The target was interleukin-18 from the fish Oryzias, a cytokine of the interleukin-1 family. The site spanned several strands and their neighbouring loops, a surface rich in lysine, arginine and polar side chains.

Target sequence: MSNCWIQSKEQKFLILHNTGTLDVQDLNAEQRQQSECRFNIQYYQNTTRDATKKRPVILYAFKNGQTVAVCCHDEHTICSQPMDLPKNIGETKHKALFYRTKVSTNLYMFESSMYTSRFLAFEPLDNNPCIHKLVLRNKREDEVDEPCQVIVSQM

The starting design, a 66-residue helical minibinder: NKQERALKFFLARYLAYQKLGLDDIELNEIEEEFEREMMREHGFSEQEAEDIMDEVWFQALAAAAQ

The predicted pose of the binder on its target:
Amino acid sequence: MSNCWIQSKEQKFLILHNTGTLDVQDLNAEQRQQSECRFNIQYYQNTTRDATKKRPVILYAFKNGQTVAVCCHDEHTICSQPMDLPKNIGETKHKALFYRTKVSTNLYMFESSMYTSRFLAFEPLDNNPCIHKLVLRNKREDEVDEPCQVIVSQM
Amino acid sequence: NKQERALKFFLARYLAYQKLGLDDIELNEIEEEFEREMMREHGFSEQEAEDIMDEVWFQALAAAAQ
Repeated sequence: MSNCWIQSKEQKFLILHNTGTLDVQDLNAEQRQQSECRFNIQYYQNTTRDATKKRPVILYAFKNGQTVAVCCHDEHTICSQPMDLPKNIGETKHKALFYRTKVSTNLYMFESSMYTSRFLAFEPLDNNPCIHKLVLRNKREDEVDEPCQVIVSQM
Repeated sequence: NKQERALKFFLARYLAYQKLGLDDIELNEIEEEFEREMMREHGFSEQEAEDIMDEVWFQALAAAAQ
């Protein structure tokens, strides 16, 4: 999927700043058209023989003509990292690889391939709750956790 | 019904493309073209096209797992 908005359930937008920093903010109509909130999703084929509705994906943006992926820095922290998109997924675990599950129309969860049961999630910053951060959050399979629910819509 | 007919039509075509030895990026480009065709030629909304394509992908995966 090319040129999409990535949003929290609270309608805040994921932003990749020119510095490489990711955060999540309210945007006005003009800001929503800026390149900083323009993301893409590369879909891959499943690397296992098991049929599941968990689709392998890489979330990325362009910065200065370079592909920049949303990556797990560790089991809690998300960062951005320049990288080339692989033509095929040869590994089931990678810091940039997530498994997308559909919740409803335009609403998804993204489980880390590296850190099982940890999902992309939106949480307020401690010192500025008007700005949110994108993190990995542990989620039980049978729980509804709205911070882990991600809106993806085409620009 | 309309969605079931589209699913069968695009699944058969998707399975044929998978036999050509395309890489994952090329297959995703086929999926995006199918979604555009669903909207332009078959009258589906963007959301309906995405849902149909997700089901095509899943059924193709299930067929390969047998």

The binder's second helix lay against the target's Tyr43 to Gln45 and Lys87 to Ile89, while its third ran past the target's Lys53, Arg55, Arg100 and Lys102. Every structure and binding verdict here is a prediction from a modelled interface, with nothing measured. At each step, a script made substitutions in the template, the best design up to that point.

## Step 1: Glu31Lys and Phe58Met

Glu31Lys with Phe58Met was a probable impairment, and a large one. In the template, Glu31 formed a salt bridge with the target's Arg55, and Phe58 rested on the target's Ala51, Thr52 and Lys53. The variant could not be placed reliably, but putting a positive charge opposite an arginine is a plausible cause.

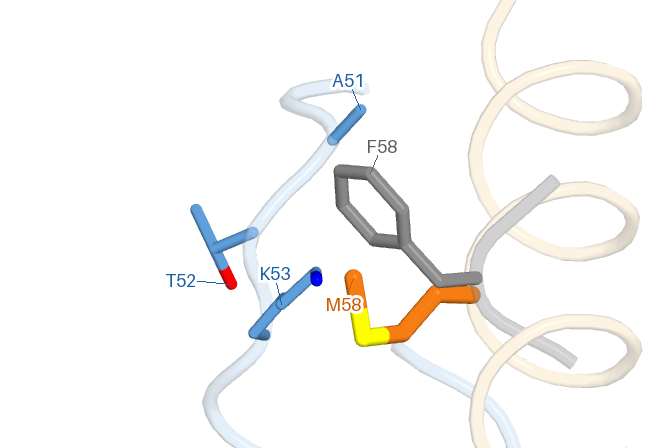
Phe58Met overlaid on the template's pose, with the old side chain gray, the new one orange and the target's Ala51, Thr52 and Lys53 blue. The close-ups each come from a single predicted structure, whose polar contacts are dashed; the description keeps to bonds found in a majority of the models.

## Step 2: Asp24His, Ile25Leu, Glu46Asp and Glu50Asp

The binder bearing Asp24His, Ile25Leu, Glu46Asp and Glu50Asp was predicted to stick less well than the template. His24 kept the aspartate's hydrogen bonds to the target's backbone, Leu25 spread onto the target's Gln42, Tyr44 and Pro86, and Asp46 still touched its Gln154. Asp50 gained a salt bridge with the target's Lys102. These richer contacts did not explain the decline.

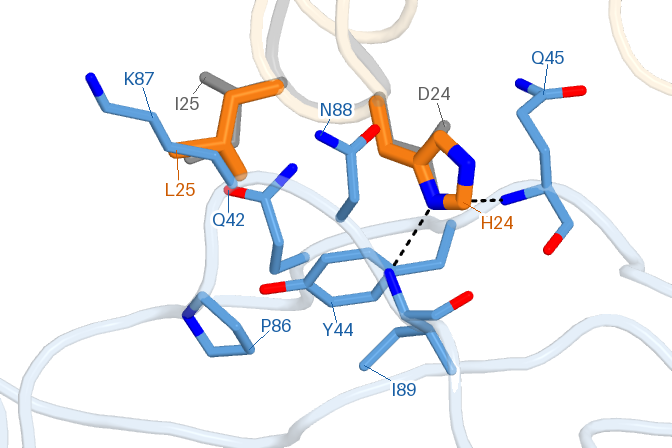
Asp24His and Ile25Leu beside the target's Gln42, Tyr44, Gln45 and Pro86 to Ile89.

## Step 3: Asp24Glu, Glu32Tyr, Glu50Asn and Leu61Val

Introducing Asp24Glu, Glu32Tyr, Glu50Asn and Leu61Val sharply lowered predicted affinity. Glu24 preserved the aspartate's contacts, and Asn50 made no lasting ones. Tyr32 gave up a hydrogen bond to the backbone of the target's Met1, and Val61 lost the leucine's packing on the target's Asn46 and Ala51. The binder's Leu27 also left the target's Gln45, so the damage may have been cumulative.

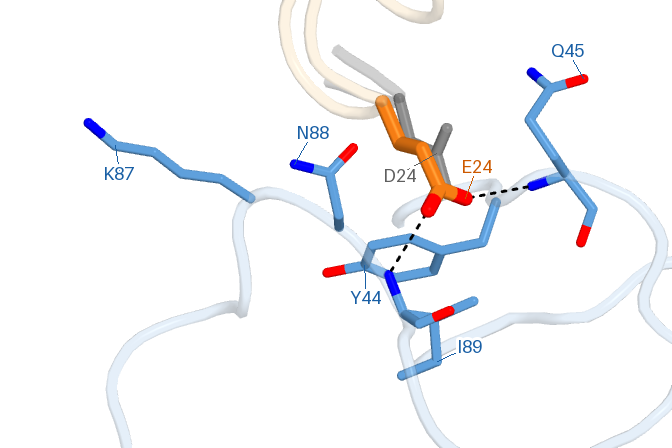
Asp24Glu with the target's Tyr44, Gln45, Lys87, Asn88 and Ile89.

## Step 4: Asp24Gln, Glu31Leu, Glu46Asp and Glu50Lys

What Asp24Gln, Glu31Leu, Glu46Asp and Glu50Lys did to modelled binding was weaken it severely, leaving no trustworthy pose. Leucine could not replace Glu31's salt bridge with the target's Arg55. The set also made the binder considerably less negative, which probably suited this basic surface poorly.

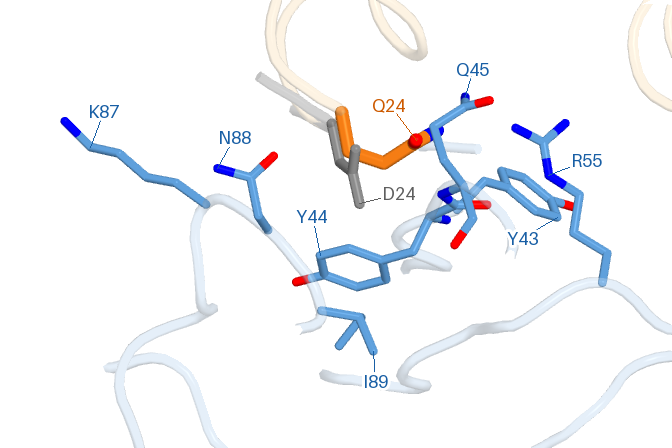
Asp24Gln overlaid on the template's pose, near the target's Tyr44, Gln45 and Lys87 to Ile89.

## Step 5: Tyr14Lys, Asp51Lys, Asp54Ser and Phe58Leu

Tyr14Lys, Asp51Lys, Asp54Ser and Phe58Leu amounted to a probable major impairment. The template's Tyr14 hydrogen-bonded to the target's Gln45, while Asp51 and Asp54 paired with the target's Lys102 and Arg100. No dependable complex emerged, perhaps because those acids were removed just as new lysines arrived.

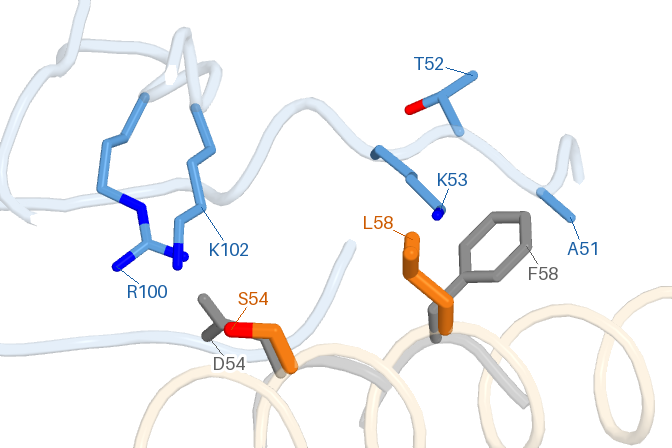
Phe58Leu and Asp54Ser overlaid on the template's pose, with the target's Ala51 to Lys53, Arg100 and Lys102.

## Step 6: Asp23Ala, Ile25Leu, Asn28Val and Asp51Tyr

With Asp23Ala, Ile25Leu, Asn28Val and Asp51Tyr, the binder was expected to stick far worse, and its position was uncertain. Asp23 and Ile25 had leaned on the target's Lys87, Asn28 on its Tyr43, and Asp51 had paired with its Lys102. Stripping acids from beside those lysines may have been costly, though no single substitution could be blamed.

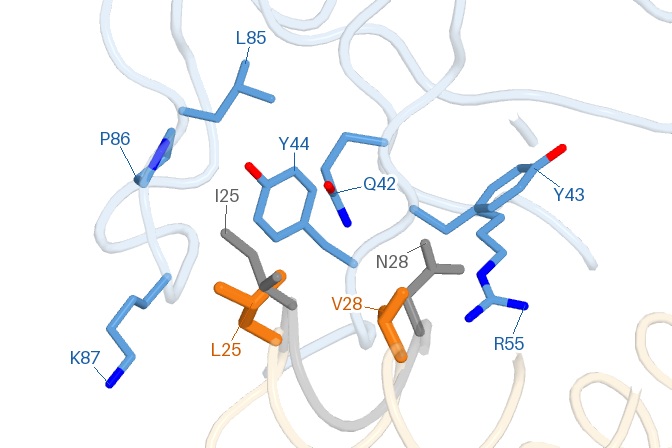
Ile25Leu and Asn28Val near the target's Gln42, Tyr43, Tyr44, Pro86 and Lys87.

## Step 7: Glu32Gln and Glu50Arg

Introducing Glu32Gln and Glu50Arg kept predicted affinity about level. Gln32 hydrogen-bonded to the target's Ser2 instead of its Met1. Where Glu50 had only grazed the target, Arg50 lay against its Met1 and Tyr43, though close to its positive Arg55 and Arg100. New packing may have offset the repulsion. The template was retained.

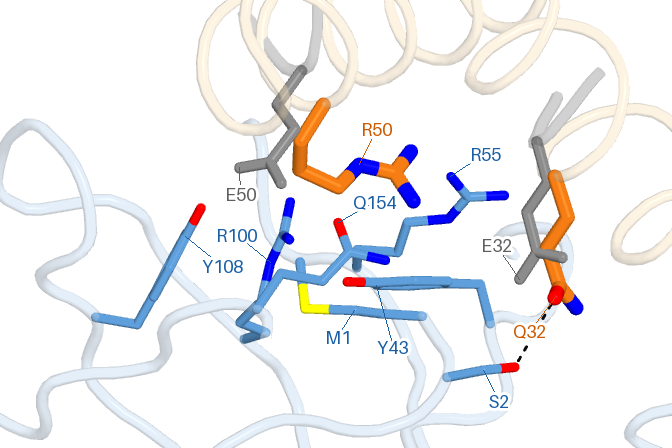
Glu50Arg and Glu32Gln with the target's Met1, Ser2, Tyr43, Arg55 and Arg100.

## Step 8: Ile25Lys and Asp51Glu

The computed effect of Ile25Lys and Asp51Glu was to weaken binding greatly. Glu51 kept the salt bridge with the target's Lys102 and added a hydrogen bond to its Thr105. Lys25 kept the backbone hydrogen bond with the target's Lys87 but lost the isoleucine's packing there. That made position 25, now a positive charge near another, the likelier culprit.

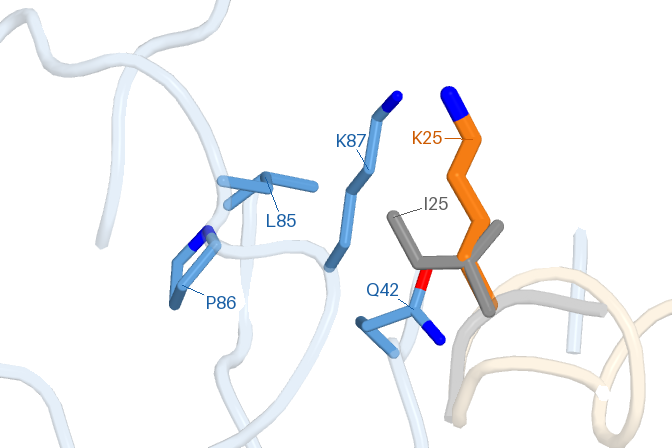
Ile25Lys beside the target's Gln42, Leu85, Pro86 and Lys87.

## Step 9: Gln18Arg and Trp57Tyr

Gln18Arg with Trp57Tyr was a probable improvement. Gln18, in the first helix, had only brushed the target's Gln45, whereas Arg18 hydrogen-bonded to it. Trp57 had rested on the target's Lys53 and Arg55; Tyr57 packed on its Gln45 and Arg55 and hydrogen-bonded to its Asn46, backbone included. A ring tipped with a hydroxyl seemed suited to this polar loop, although either substitution could have supplied the gain. This variant became the template.

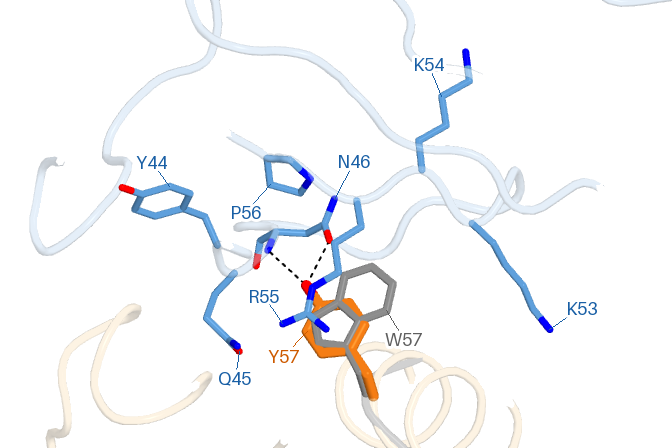
Trp57Tyr with the target's Gln45, Asn46, Lys53 and Arg55.

## Step 10: Asp23Met and Phe58Leu

The binder carrying Asp23Met and Phe58Leu was predicted to hold less well than the new template. Met23 touched the target's Lys87 and Asn88 but offered no negative charge. Leu58 sat on the target's Thr52 and Lys53, where the phenylalanine had covered Lys53 and Lys54. Nearby, the binder's Glu55 lost its salt bridge with that Lys53, hinting that the ring had helped seat the third helix.

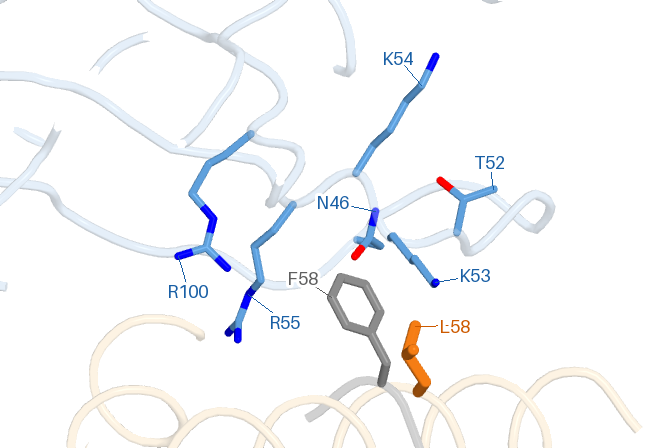
Phe58Leu against the target's Thr52, Lys53, Lys54 and Arg55.

## Step 11: Asp23Glu, Asn28Trp, Glu46Tyr and Glu50Met

Introducing Asp23Glu, Asn28Trp, Glu46Tyr and Glu50Met cut predicted affinity drastically. Asn28 had fitted against the target's Tyr43, and Glu46 against its Gln154. Bulky rings may have crowded those spots, but with no credible pose this remained a guess.

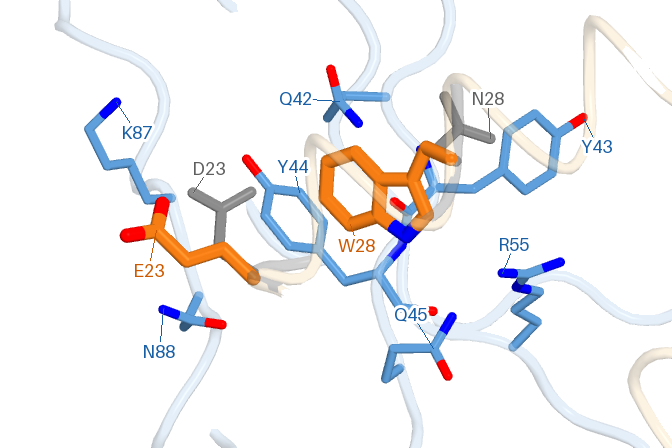
Asn28Trp and Asp23Glu overlaid on the template's pose, near the target's Gln42, Tyr43, Lys87 and Asn88.

## Step 12: Glu32Ala, Asp54His, Glu55Asp and Leu61Pro

What Glu32Ala, Asp54His, Glu55Asp and Leu61Pro did in the model was weaken binding substantially. Ala32 lost the hydrogen bond to the target's Met1, His54 lost the salt bridge with its Arg100, and the shorter Asp55 no longer reached its Lys53. Pro61 scarcely met the target's Arg49, on which the leucine had packed, and proline may also have distorted the helix.

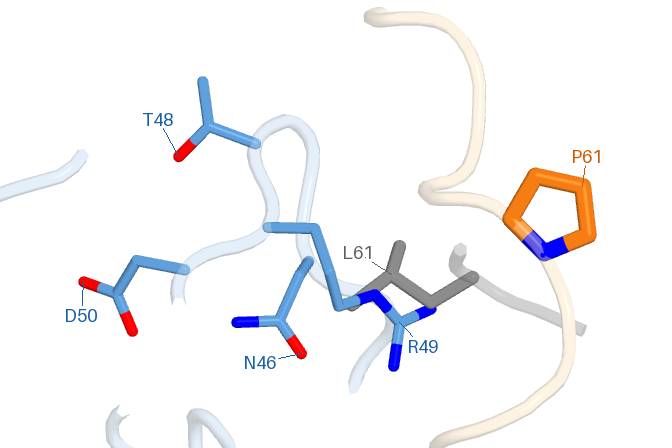
Leu61Pro near the target's Asn46, Thr48, Arg49 and Asp50.

## Step 13: Glu35Gln and Leu61Ala

Glu35Gln with Leu61Ala was probably a wash, and the template stayed. Position 35 had no lasting contact either way. Ala61 gave up the packing on the target's Asn46 and Arg49, while the binder's Glu50 and Asp54 gained salt bridges with the target's Arg100 and Arg55. Either the leucine contributed little or these shifts made up for it.

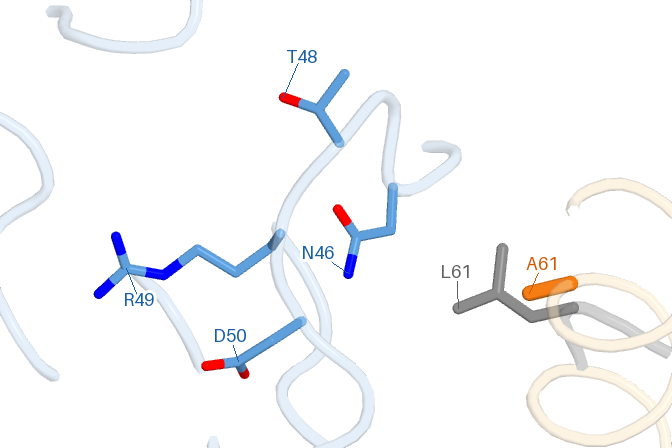
Leu61Ala beside the target's Asn46 and Thr48 to Asp50.

## Step 14: Gln47Thr and Leu61Ser

The binder bearing Gln47Thr and Leu61Ser was expected to stick about as well as the template, which was kept. Thr47 packed on the target's Thr105 as the glutamine had. Ser61 lost touch with the target, and the binder's Asp54 again picked up the target's Arg55. Position 61 appeared not to need a large hydrophobic side chain.

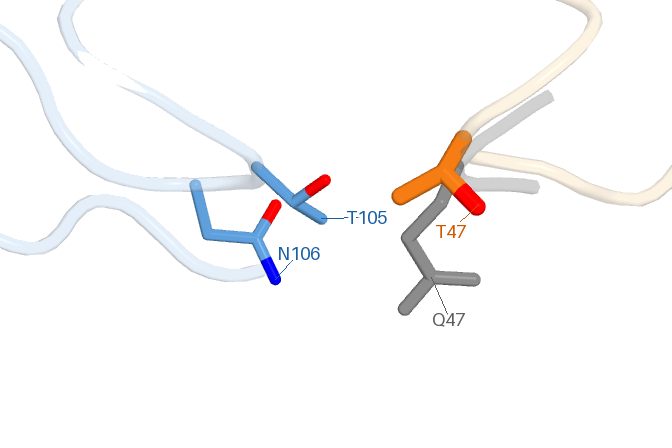
Gln47Thr with the target's Thr105 and Asn106.

## Step 15: Arg18Ile, Glu46Gln, Gln47Asn and Ala64Arg

Introducing Arg18Ile, Glu46Gln, Gln47Asn and Ala64Arg raised predicted affinity. Ile18 dropped the hydrogen bond to the target's Gln45, but Arg64 supplied one where alanine had made no contact. Gln46 added a hydrogen bond to the target's Gln154, and Asn47 bonded to its Lys102 and Thr105. The binder's Glu50 also paired with the target's Arg100. Amides both donate and accept hydrogen bonds, which may have suited this polar edge, though the credit could not be divided. All four substitutions entered the template.

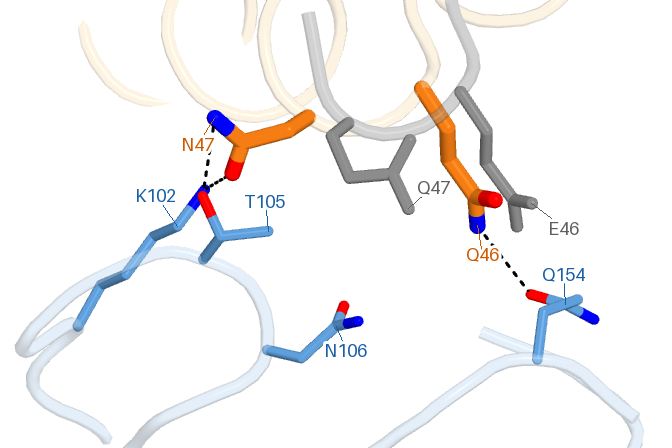
Gln47Asn and Glu46Gln with the target's Lys102, Thr105, Asn106 and Gln154.

## Step 16: Tyr14Leu, Asp23Tyr, Asp24Glu and Tyr57Phe

The predicted effect of Tyr14Leu, Asp23Tyr, Asp24Glu and Tyr57Phe was to weaken binding badly, with no convincing pose. Tyr14 and Tyr57 had hydrogen-bonded to the target's Gln45 and the backbone of its Asn46, and neither replacement had a hydroxyl. Altering both aspartates by the target's Lys87 loop may have compounded the loss.

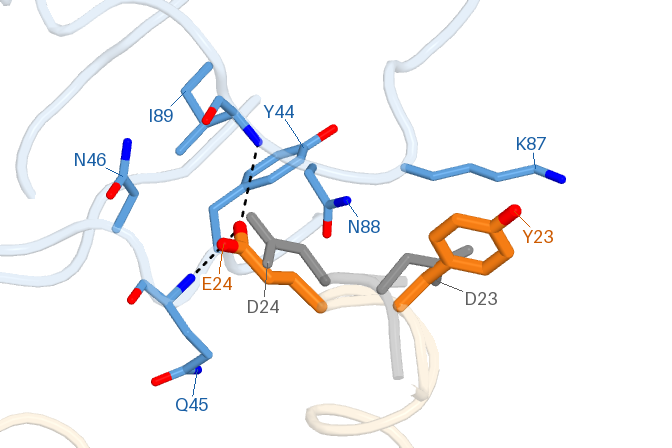
Asp24Glu and Asp23Tyr overlaid on the template's pose, near the target's Tyr44, Gln45 and Lys87 to Ile89.

## Step 17: Asn28Gln and Asn47His

Asn28Gln with Asn47His was a probable impairment. The longer Gln28 gained hydrogen bonds along the target's Ile41 to Tyr43, but the binder's Ile25 lost its backbone bond with the target's Lys87. His47 traded hydrogen bonds with the target's Lys102 and Thr105 for one with its Asn106, and the binder's Glu50 lost its salt bridge with the target's Arg100. The new contacts apparently did not repay those displaced.

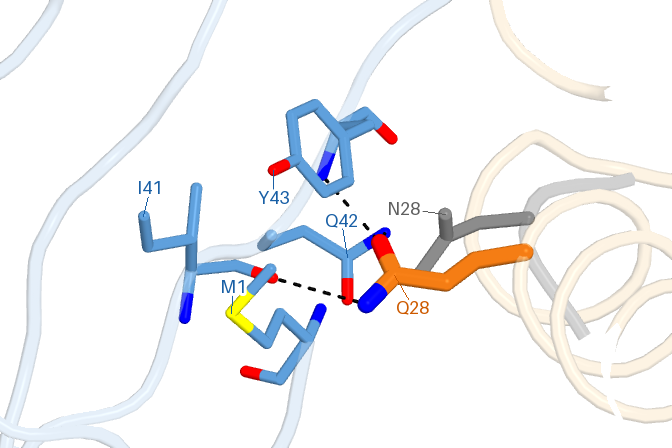
Asn28Gln with the target's Met1, Ile41, Gln42 and Tyr43.

## Step 18: Asp24Tyr and Glu55Asp

With Asp24Tyr and Glu55Asp, the binder was predicted to stick far worse, and it shifted on the target. Tyr24 touched the target's Gln45, Thr47 and Asn88 but made none of the aspartate's hydrogen bonds. The binder's Asp23 and Ile25 came away from the target's Lys87, and Asp55 again fell short of its Lys53. The tyrosine may have been too bulky to fit between the loops as aspartate had.

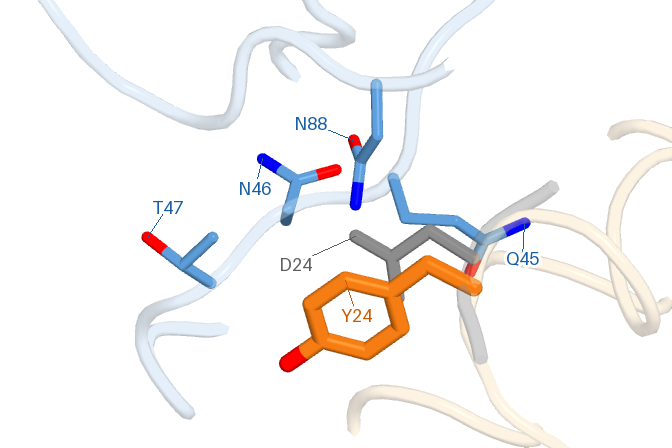
Asp24Tyr near the target's Gln45, Asn46, Thr47 and Asn88, with the old binder overlaid on the new pose.

## What the target wanted

The best design was the template from step 15, with a confidently modelled interface and far better predicted binding than the start. It differed from the start by Gln18Ile, Glu46Gln, Gln47Asn, Trp57Tyr and Ala64Arg.

Final sequence: NKQERALKFFLARYLAYIKLGLDDIELNEIEEEFEREMMREHGFSQNEAEDIMDEVYFQALAARAQ

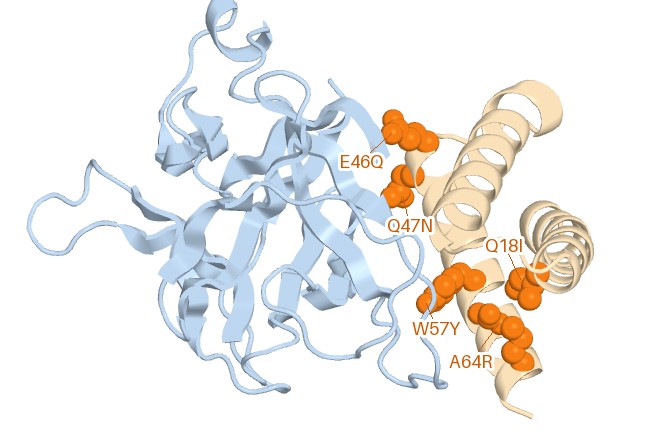
The final complex, with the target pale blue, the binder pale orange and side chains that differ from the start as orange spheres.

Substitutions always came in groups, so the preferences at single positions are inferences. The predictions favored keeping the binder's Asp23, Asp24 and Ile25 against the target's Lys87 loop, with Asp24 also bonding to the backbone of the target's Gln45, and a compact Asn28 on the target's Tyr43. Every variant that altered one of these fared worse, even when it added contacts.

They also favored acids facing the basic patch: the binder's Glu31, Asp51, Asp54 and Glu55, joined in the final design by Glu50, opposite the target's Lys53, Arg55, Arg100 and Lys102. Around these, the best model used amides at binder positions 46 and 47, an aromatic Phe58 on the target's Lys53 to Arg55, and hydrogen bonds from Tyr14, Tyr57 and Arg64 to the target's Gln45 and Asn46.

Binder position 61 tolerated alanine or serine, and positions 32 and 50 accepted glutamine and arginine together. The predictions argued against lysine at binder positions 25, 31 or 51, bulky rings at 24 or 28, shortening Glu55, and proline within the third helix.